Target, a bacterial ABM domain-containing protein: MAEITEIFVLKMKDPARADAIRERAREDFTQLEGVTSWKTYVTTNPDRPTLFAEIYTFPNHETAKKVTPQFGERELTKAFVDEIEEFVVGQYFTEYVSTERR

Starting binder, a nanobody (VHH): QVQLQESGGGLVQPGGSLRLSCAASGFTDDYYRMSWVRQAPGEGREWVSDIIWNLGATFYADSVKGRFTIARDNVKNTLYLLMDSLKSDDTAVYYCARGDNSTIRKLSGYDHWGQGTQVTVSS

Co-folded model of the target and the binder:
Amino acid sequence: MAEITEIFVLKMKDPARADAIRERAREDFTQLEGVTSWKTYVTTNPDRPTLFAEIYTFPNHETAKKVTPQFGERELTKAFVDEIEEFVVGQYFTEYVSTERR
Amino acid sequence: QVQLQESGGGLVQPGGSLRLSCAASGFTDDYYRMSWVRQAPGEGREWVSDIIWNLGATFYADSVKGRFTIARDNVKNTLYLLMDSLKSDDTAVYYCARGDNSTIRKLSGYDHWGQGTQVTVSS
Repeated sequence: MAEITEIFVLKMKDPARADAIRERAREDFTQLEGVTSWKTYVTTNPDRPTLFAEIYTFPNHETAKKVTPQFGERELTKAFVDEIEEFVVGQYFTEYVSTERR
Repeated sequence: QVQLQESGGGLVQPGGSLRLSCAASGFTDDYYRMSWVRQAPGEGREWVSDIIWNLGATFYADSVKGRFTIARDNVKNTLYLLMDSLKSDDTAVYYCARGDNSTIRKLSGYDHWGQGTQVTVSS
């Protein structure tokens, strides 16, 4: 089973408020069995100061599908969800291995 | 083929409560948005609420925040809308819809719609 990366690209209502909530939510969520990491990136585009990427990793797809629903149920991660203005991308990804043969 | 079937609409008095259901079948992927959209007589469609199915993230129109709750049951593949403190201007046909999760809070990005269920709030 391959490692799964869950990628969200999100527009936040208020980045400062989201940041405060995220740091507490990160501590809570990454303690769950099967959550390998949660990393956060902000766009370098100064015209889009509310655009973030939230990147989660799991050891496999089964674990990701079991754990992801808890994000919307746990107090702190649910509070983080309430800071989302727009959901630009949300999907599970795995490493792409080229099948190109010429 | 994805199919959506709403139920639970009816006539209620102002201040009353109602629960809508949307039975879903034919889904093959894990990541999608489910929504409630309503259309009052003589008006355009209005987005009411979203849920990102596998994440459980929920979003609400300002007009229904605090009164409506969107929920899902993964075992039954059923979407719900719990409506409390109903007002006469909540009268509409309510549709469930499935769409792309990149278009939350919007009427765009839907690829499947139910037939709708009528909600009437009247004395």

The site covers target strand residues Glu6, Phe8 and Glu85 to Tyr92, along with helical residues including Thr68, Phe71 and Val81, so it mixes aromatic and aliphatic surface with acidic groups. The nanobody reaches it with all three CDR loops. Numbering is sequential along each chain and follows no antibody scheme.

All structures and effects are computed rather than measured, resting on a model's assessment of the predicted interface. Each mutant is made from, and ranked against, the best design so far, called the baseline.

Introducing Ser102Phe into CDR3 keeps the predicted affinity about the same. The serine rests against target Val88, whereas the ring lies on Val89 and Gln91 in a shifted pose. Binder Phe59 and Ile104 gain packing, but polar links from binder Asp30, Asn54 and the Leu55 backbone are lost. Gains and losses may cancel, and the starting design remains the baseline.

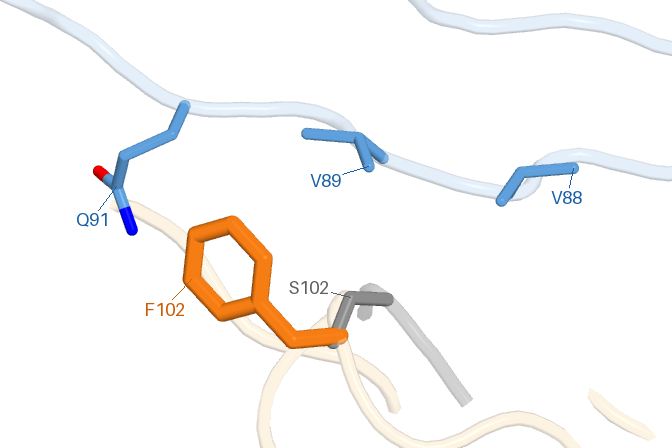
Ser102Phe with the old binder laid onto the new pose, showing the old side chain in gray, the new one in orange, and target Val88, Val89 and Gln91 in blue. Here and below, any dashes link polar atoms that lie close in one sampled model; a bond that most other predictions lack is treated as absent in the text.

Modelled binding after Ile104Val, also in CDR3, remains comparable. Isoleucine touches target Glu86 and Phe87, while the shorter valine finds no lasting partner, and some contacts elsewhere lapse. This packing appears to contribute little. The baseline is unchanged.

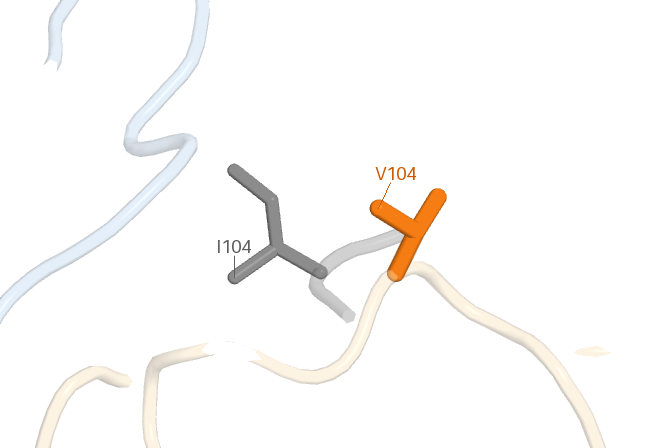
Ile104Val, with the old binder overlaid on the new pose.

Once Ser102Thr is introduced, the predicted interaction persists essentially unaltered. Threonine only grazes target Phe87 and Val88, and the salt bridge to target Lys65 passes from binder Asp30 to its neighbour Asp29. The extra methyl group brings no evident benefit, so serine stays.

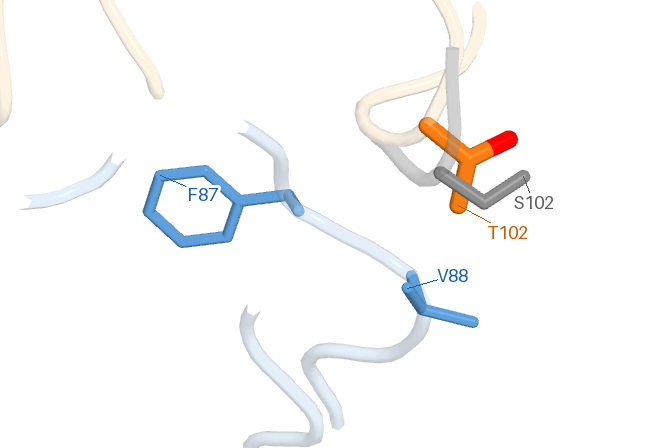
Ser102Thr beside target Phe87 and Val88.

With Leu55His in CDR2, the predicted affinity falls. Leucine sits among target Phe8, Thr68, Phe71 and Phe87, and its backbone hydrogen-bonds to that of target Gly72. The mutant cannot be placed reliably, but a polar imidazole plausibly suits this largely hydrophobic patch less well.

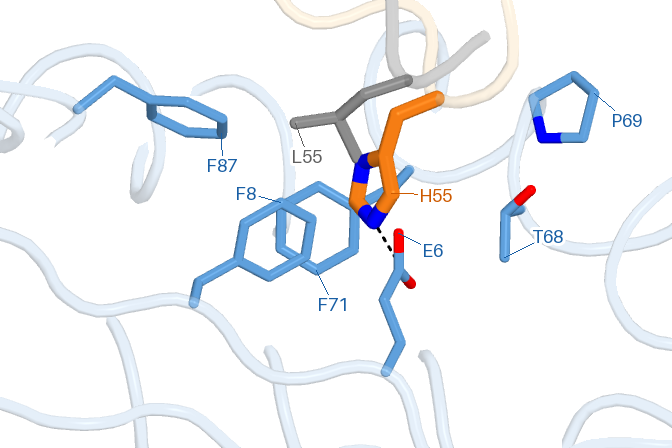
Leu55His among target Phe8, Thr68, Phe71 and Phe87.

Tyr31Asn, in CDR1, seems to hurt modelled binding. Tyrosine hydrogen-bonds to target Glu6 and spreads across that residue, Phe8, Gly90, Gln91 and Tyr92. The mutant's pose is uncertain, though a small amide is unlikely to cover the same surface as the ring.

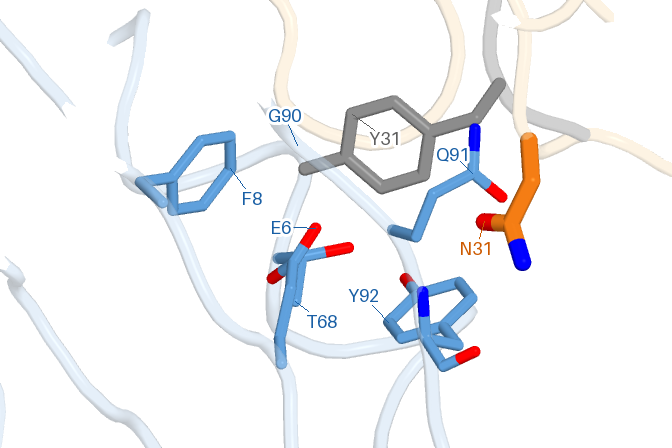
Tyr31Asn with target Glu6, Phe8 and Gly90 to Tyr92.

Introducing Asp30Asn into CDR1 lowers the expected affinity. Aspartate forms a salt bridge with target Lys65 and a hydrogen bond with target His61. Asparagine has a similar shape without the charge, which suggests an electrostatic cost, although there is no dependable mutant structure to check.

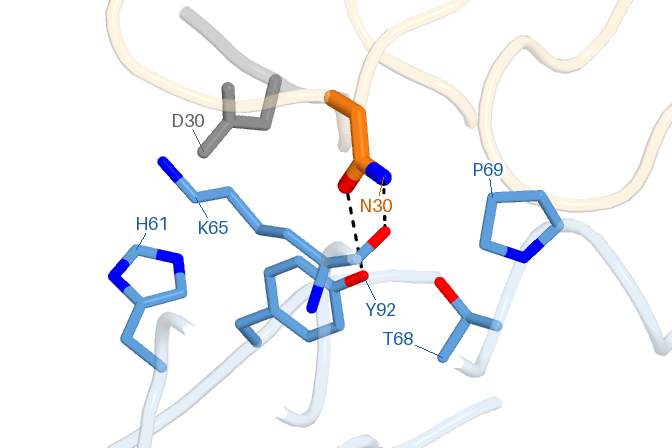
Asp30Asn near target His61, Lys65 and Tyr92.

Predicted binding after Ser102Gln remains comparable. Glutamine leans on target Val88 as serine does, while the links from binder Asn54 to target Tyr92 and from binder Lys106 to target Glu86 drop out. Position 102 seems tolerant of quite different side chains, and the baseline keeps serine.

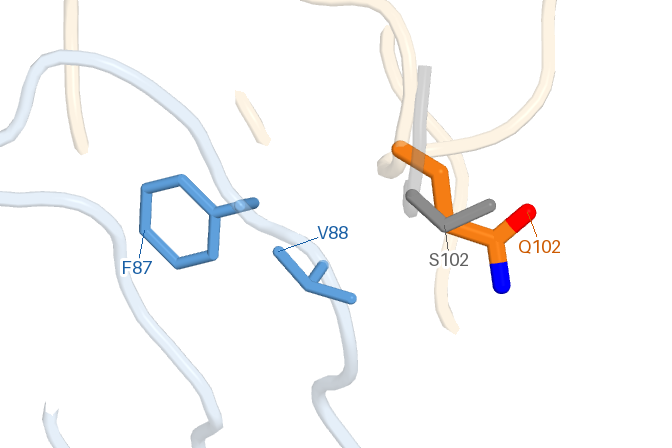
Ser102Gln beside target Phe87 and Val88.

Once Ile52Gln is introduced into CDR2, the computed interaction weakens. Isoleucine presses against the ring of target Phe87. No trustworthy pose emerges for the mutant, but replacing hydrocarbon with an amide probably gives up a useful hydrophobic contact.

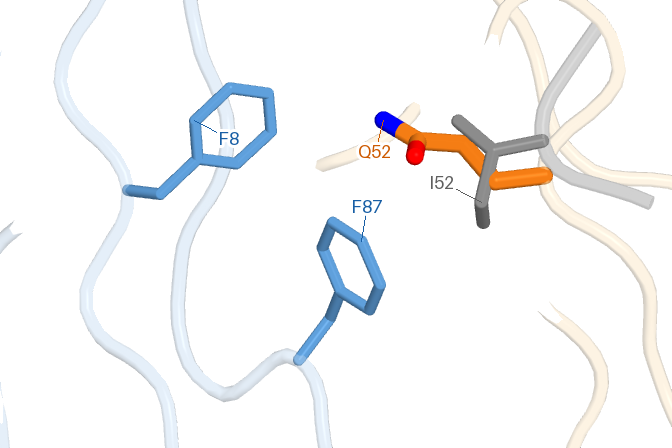
Ile52Gln with target Phe8 and Phe87.

With Ile52Tyr, the predicted affinity falls. An aromatic ring could in principle pair with target Phe87, yet the mutant's placement is again unresolved. Together with the glutamine result, this suggests that the position prefers a side chain both nonpolar and compact.

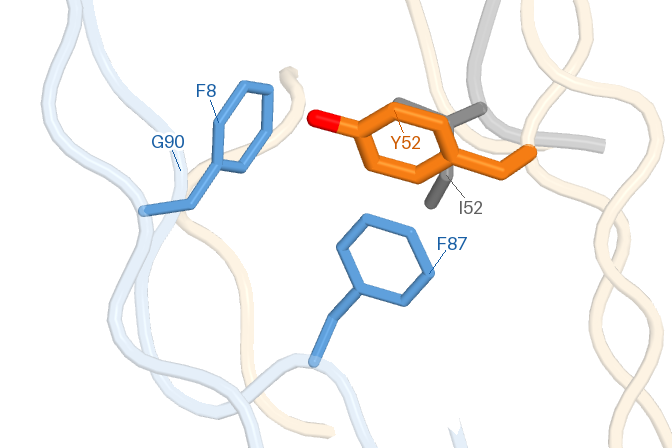
Ile52Tyr with target Phe8, Phe87 and Gly90.

Thr103Trp, in CDR3, seems to hurt predicted binding. Threonine only brushes target Phe87, and the mutant has no reliable pose, so the contacts do not explain the drop. The bulky indole might disturb the shape of the loop.

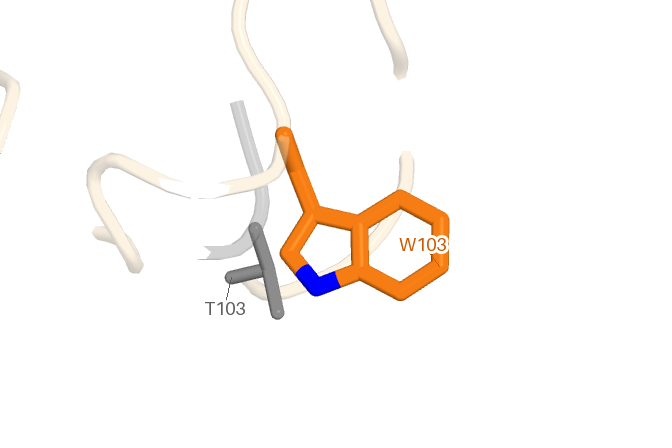
Thr103Trp in the binder's CDR3.

Introducing Ala57His into CDR2 sharply lowers the predicted affinity. The alanine methyl group meets target Val81. Where histidine would sit is unclear, but a larger, polar ring may be hard to accommodate against that valine. The baseline is still the starting design.

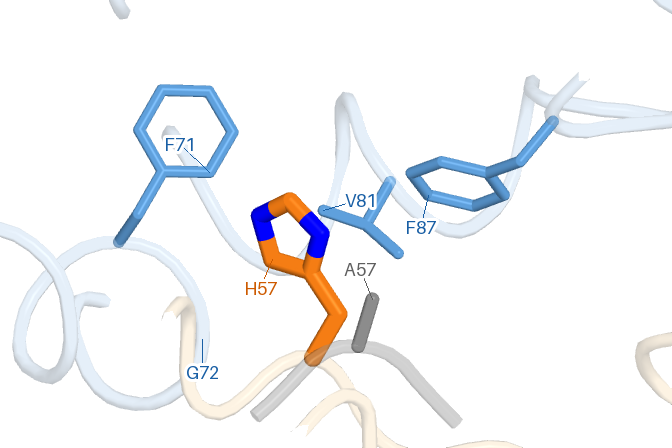
Ala57His near target Phe71, Gly72, Val81 and Phe87.

Modelled binding after Asn101Leu in CDR3 improves. Asparagine hydrogen-bonds to the backbone of target Gly90, while leucine lies against both Gly90 and Phe87. Covering this nonpolar surface apparently outweighs the lost bond and some lost packing by binder Asp30, Ser102 and Ile104. This mutant becomes the baseline.

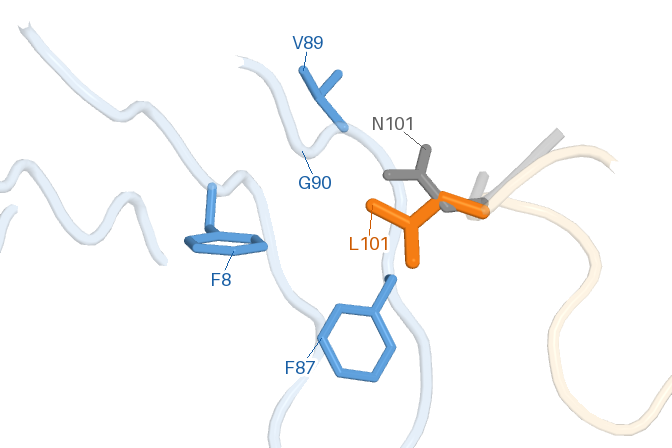
Asn101Leu with target Phe8, Phe87, Val89 and Gly90.

Once Ala57Leu is added to that baseline, the predicted interaction weakens. Leucine keeps the contact with target Val81 and reaches Phe87, but binder Leu101 comes off that ring and binder Leu55 loses its backbone hydrogen bond to target Gly72. Since both histidine and leucine rank below alanine, size is the likely constraint. Alanine stays.

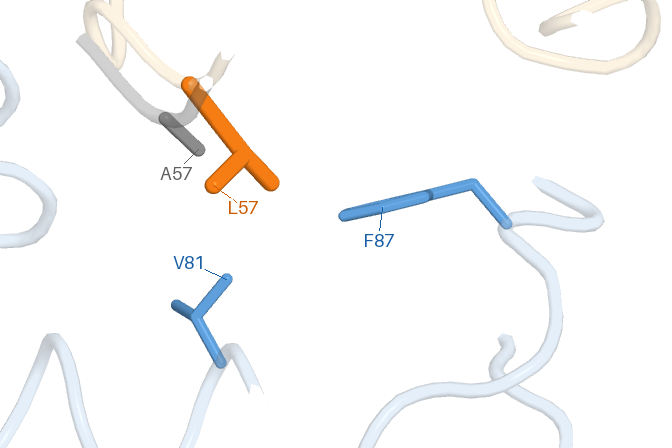
Ala57Leu beside target Val81 and Phe87.

With Tyr31Phe, the predicted affinity rises. Removing the hydroxyl ends the hydrogen bond to target Glu6, but the ring holds its place on target Phe8, Gly90, Gln91 and Tyr92 and now also fits against Glu6 and Thr68. The ring seems to be what matters, and the hydroxyl's bond may not repay the cost of taking it out of water. Phe31 joins Leu101 in the baseline.

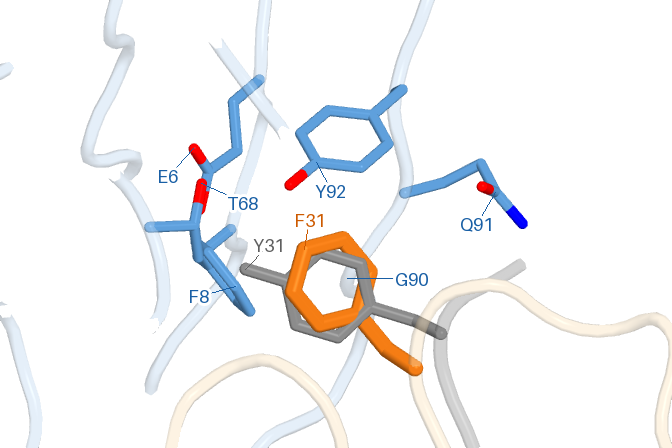
Tyr31Phe among target Glu6, Phe8, Thr68 and Gly90 to Tyr92.

Leu55Pro seems to help modelled binding. In a shifted pose, proline retains contact with target Phe8 and Phe87, trades Phe71 for Val81, and lacks the backbone hydrogen bond to Gly72. Binder Asn54 gains a hydrogen bond to target Glu6, binder Ala57 moves from target Val81 to Phe87, and binder Leu101 reaches target Val89. Meanwhile binder Phe31 leaves target Thr68, and binder Phe59 leaves target Val81. Unlike histidine, proline keeps the position nonpolar, and it may stiffen CDR2 in a suitable shape. The baseline now carries Tyr31Phe + Leu55Pro + Asn101Leu.

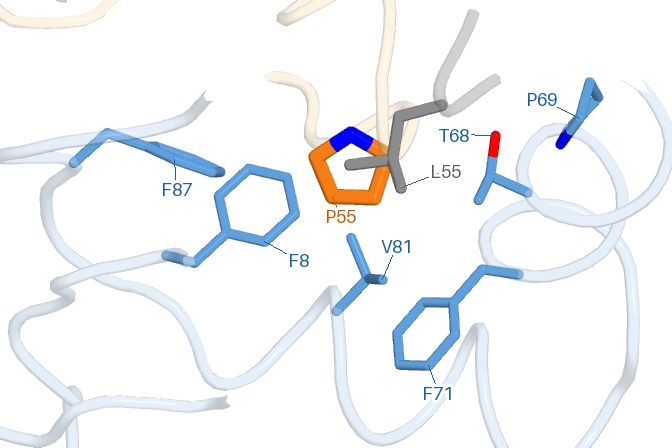
Leu55Pro among target Phe8, Phe71, Val81 and Phe87.

Introducing Ile104Pro lowers the expected affinity. In this baseline isoleucine hardly reaches target Glu86, and proline makes no persistent contact. Next door, however, binder Arg105 loses both its salt bridge to target Glu85 and its hydrogen bond to that residue's backbone. Given the earlier tolerance of valine, proline's restricted backbone is a likelier cause than lost packing. Isoleucine stays.

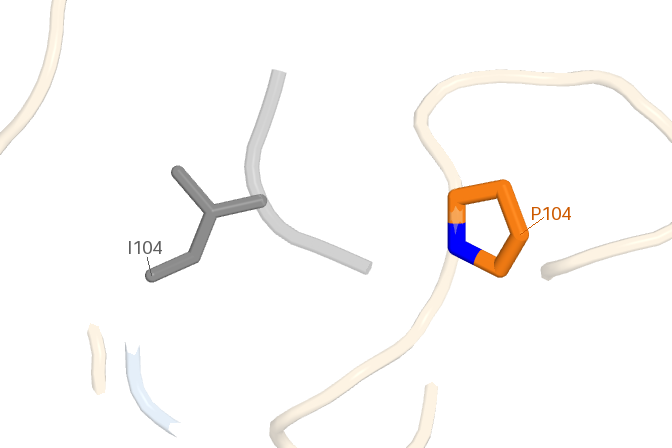
Ile104Pro, with the old binder overlaid on the new pose.

Predicted binding after Phe31Gln deteriorates greatly. Glutamine hydrogen-bonds to target Glu6 and still touches Phe8, Gly90 and Tyr92, but packing against Glu6 and Gln91 is lost. Binder Asn54 switches its hydrogen bond from target Glu6 to Thr68, and binder Asp30 gains a bond and packing with target Tyr92. These contacts apparently cannot replace a flat aromatic face, in line with the asparagine result. Phenylalanine stays.

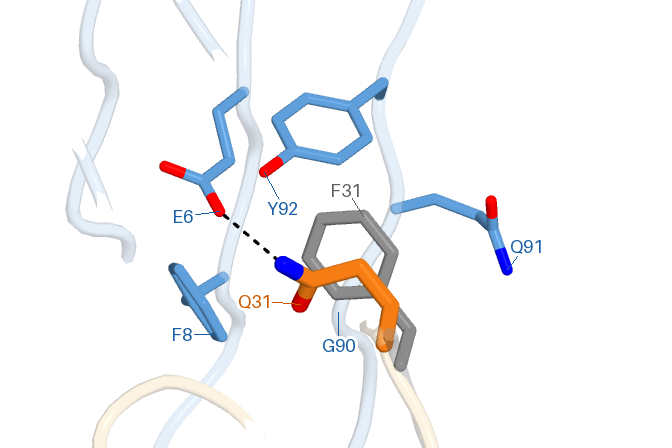
Phe31Gln with target Glu6, Phe8 and Gly90 to Tyr92.

Once Gly56Leu is introduced into CDR2, the computed interaction weakens severely. Glycine lies just within reach of target Val81, and leucine merely skims target Pro69, Gly72 and Glu73. Binder Asn54 gains a hydrogen bond to target Thr68, but binder Ala57 and Phe59 come away from target Phe87, and binder Leu101 from target Val89. Glycine may allow a turn or a close approach that leucine prevents, and it is retained.

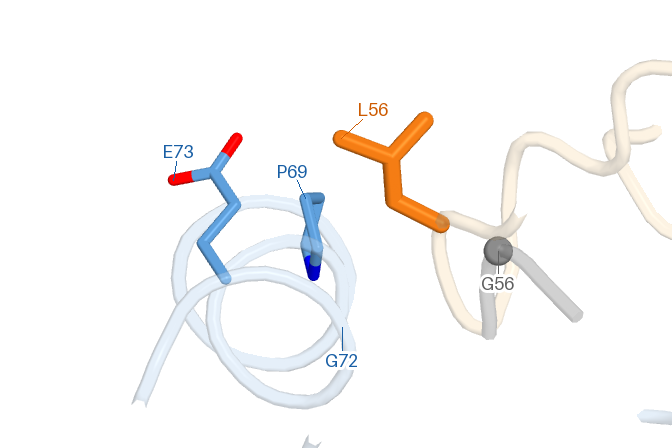
Gly56Leu near target Pro69, Gly72 and Glu73.

The top-ranked variant is Tyr31Phe + Leu55Pro + Asn101Leu. Its interface is modelled with confidence, and it is predicted to bind far better than the starting design.

Final sequence: QVQLQESGGGLVQPGGSLRLSCAASGFTDDFYRMSWVRQAPGEGREWVSDIIWNPGATFYADSVKGRFTIARDNVKNTLYLLMDSLKSDDTAVYYCARGDLSTIRKLSGYDHWGQGTQVTVSS

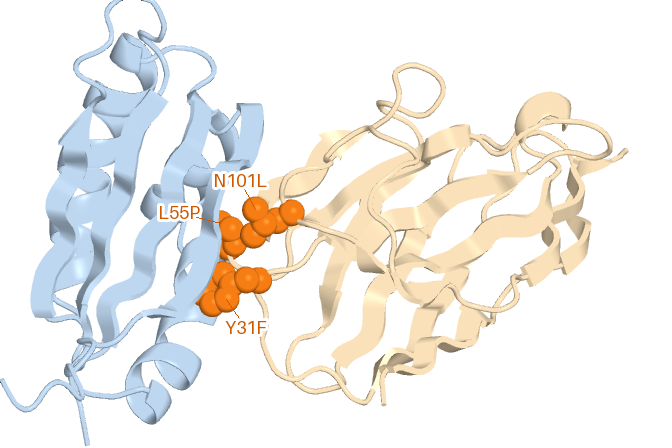
The whole final complex, with the target in pale blue, the binder in pale orange, and binder Phe31, Pro55 and Leu101 as orange spheres.

The predictions favor a binder that covers the target's strands with closely fitting nonpolar side chains. Target Phe87 is the centre, surrounded by binder Ile52, Pro55, Ala57, Phe59 and Leu101, while binder Phe31 covers target Phe8 and the stretch from Gly90 to Tyr92. Of the residues tried, the binder does best with phenylalanine at 31, branched aliphatic side chains at 52 and 101, proline at 55, and the small glycine and alanine at 56 and 57. Polar links complete the modelled interface: binder Asn54 to target Glu6, binder framework Arg72 to the backbone of target Pro69, and binder Arg105 to target Glu85.

Binder position 102 looks permissive, and an acid at 30 is preferred to its amide, at least in the starting design. The predictions argue against polar replacements at binder positions 31, 52 and 55, added bulk at 52, 56, 57 and 103, and proline at 104. At 31 and 101, they favor hydrophobic packing even at the price of a hydrogen bond.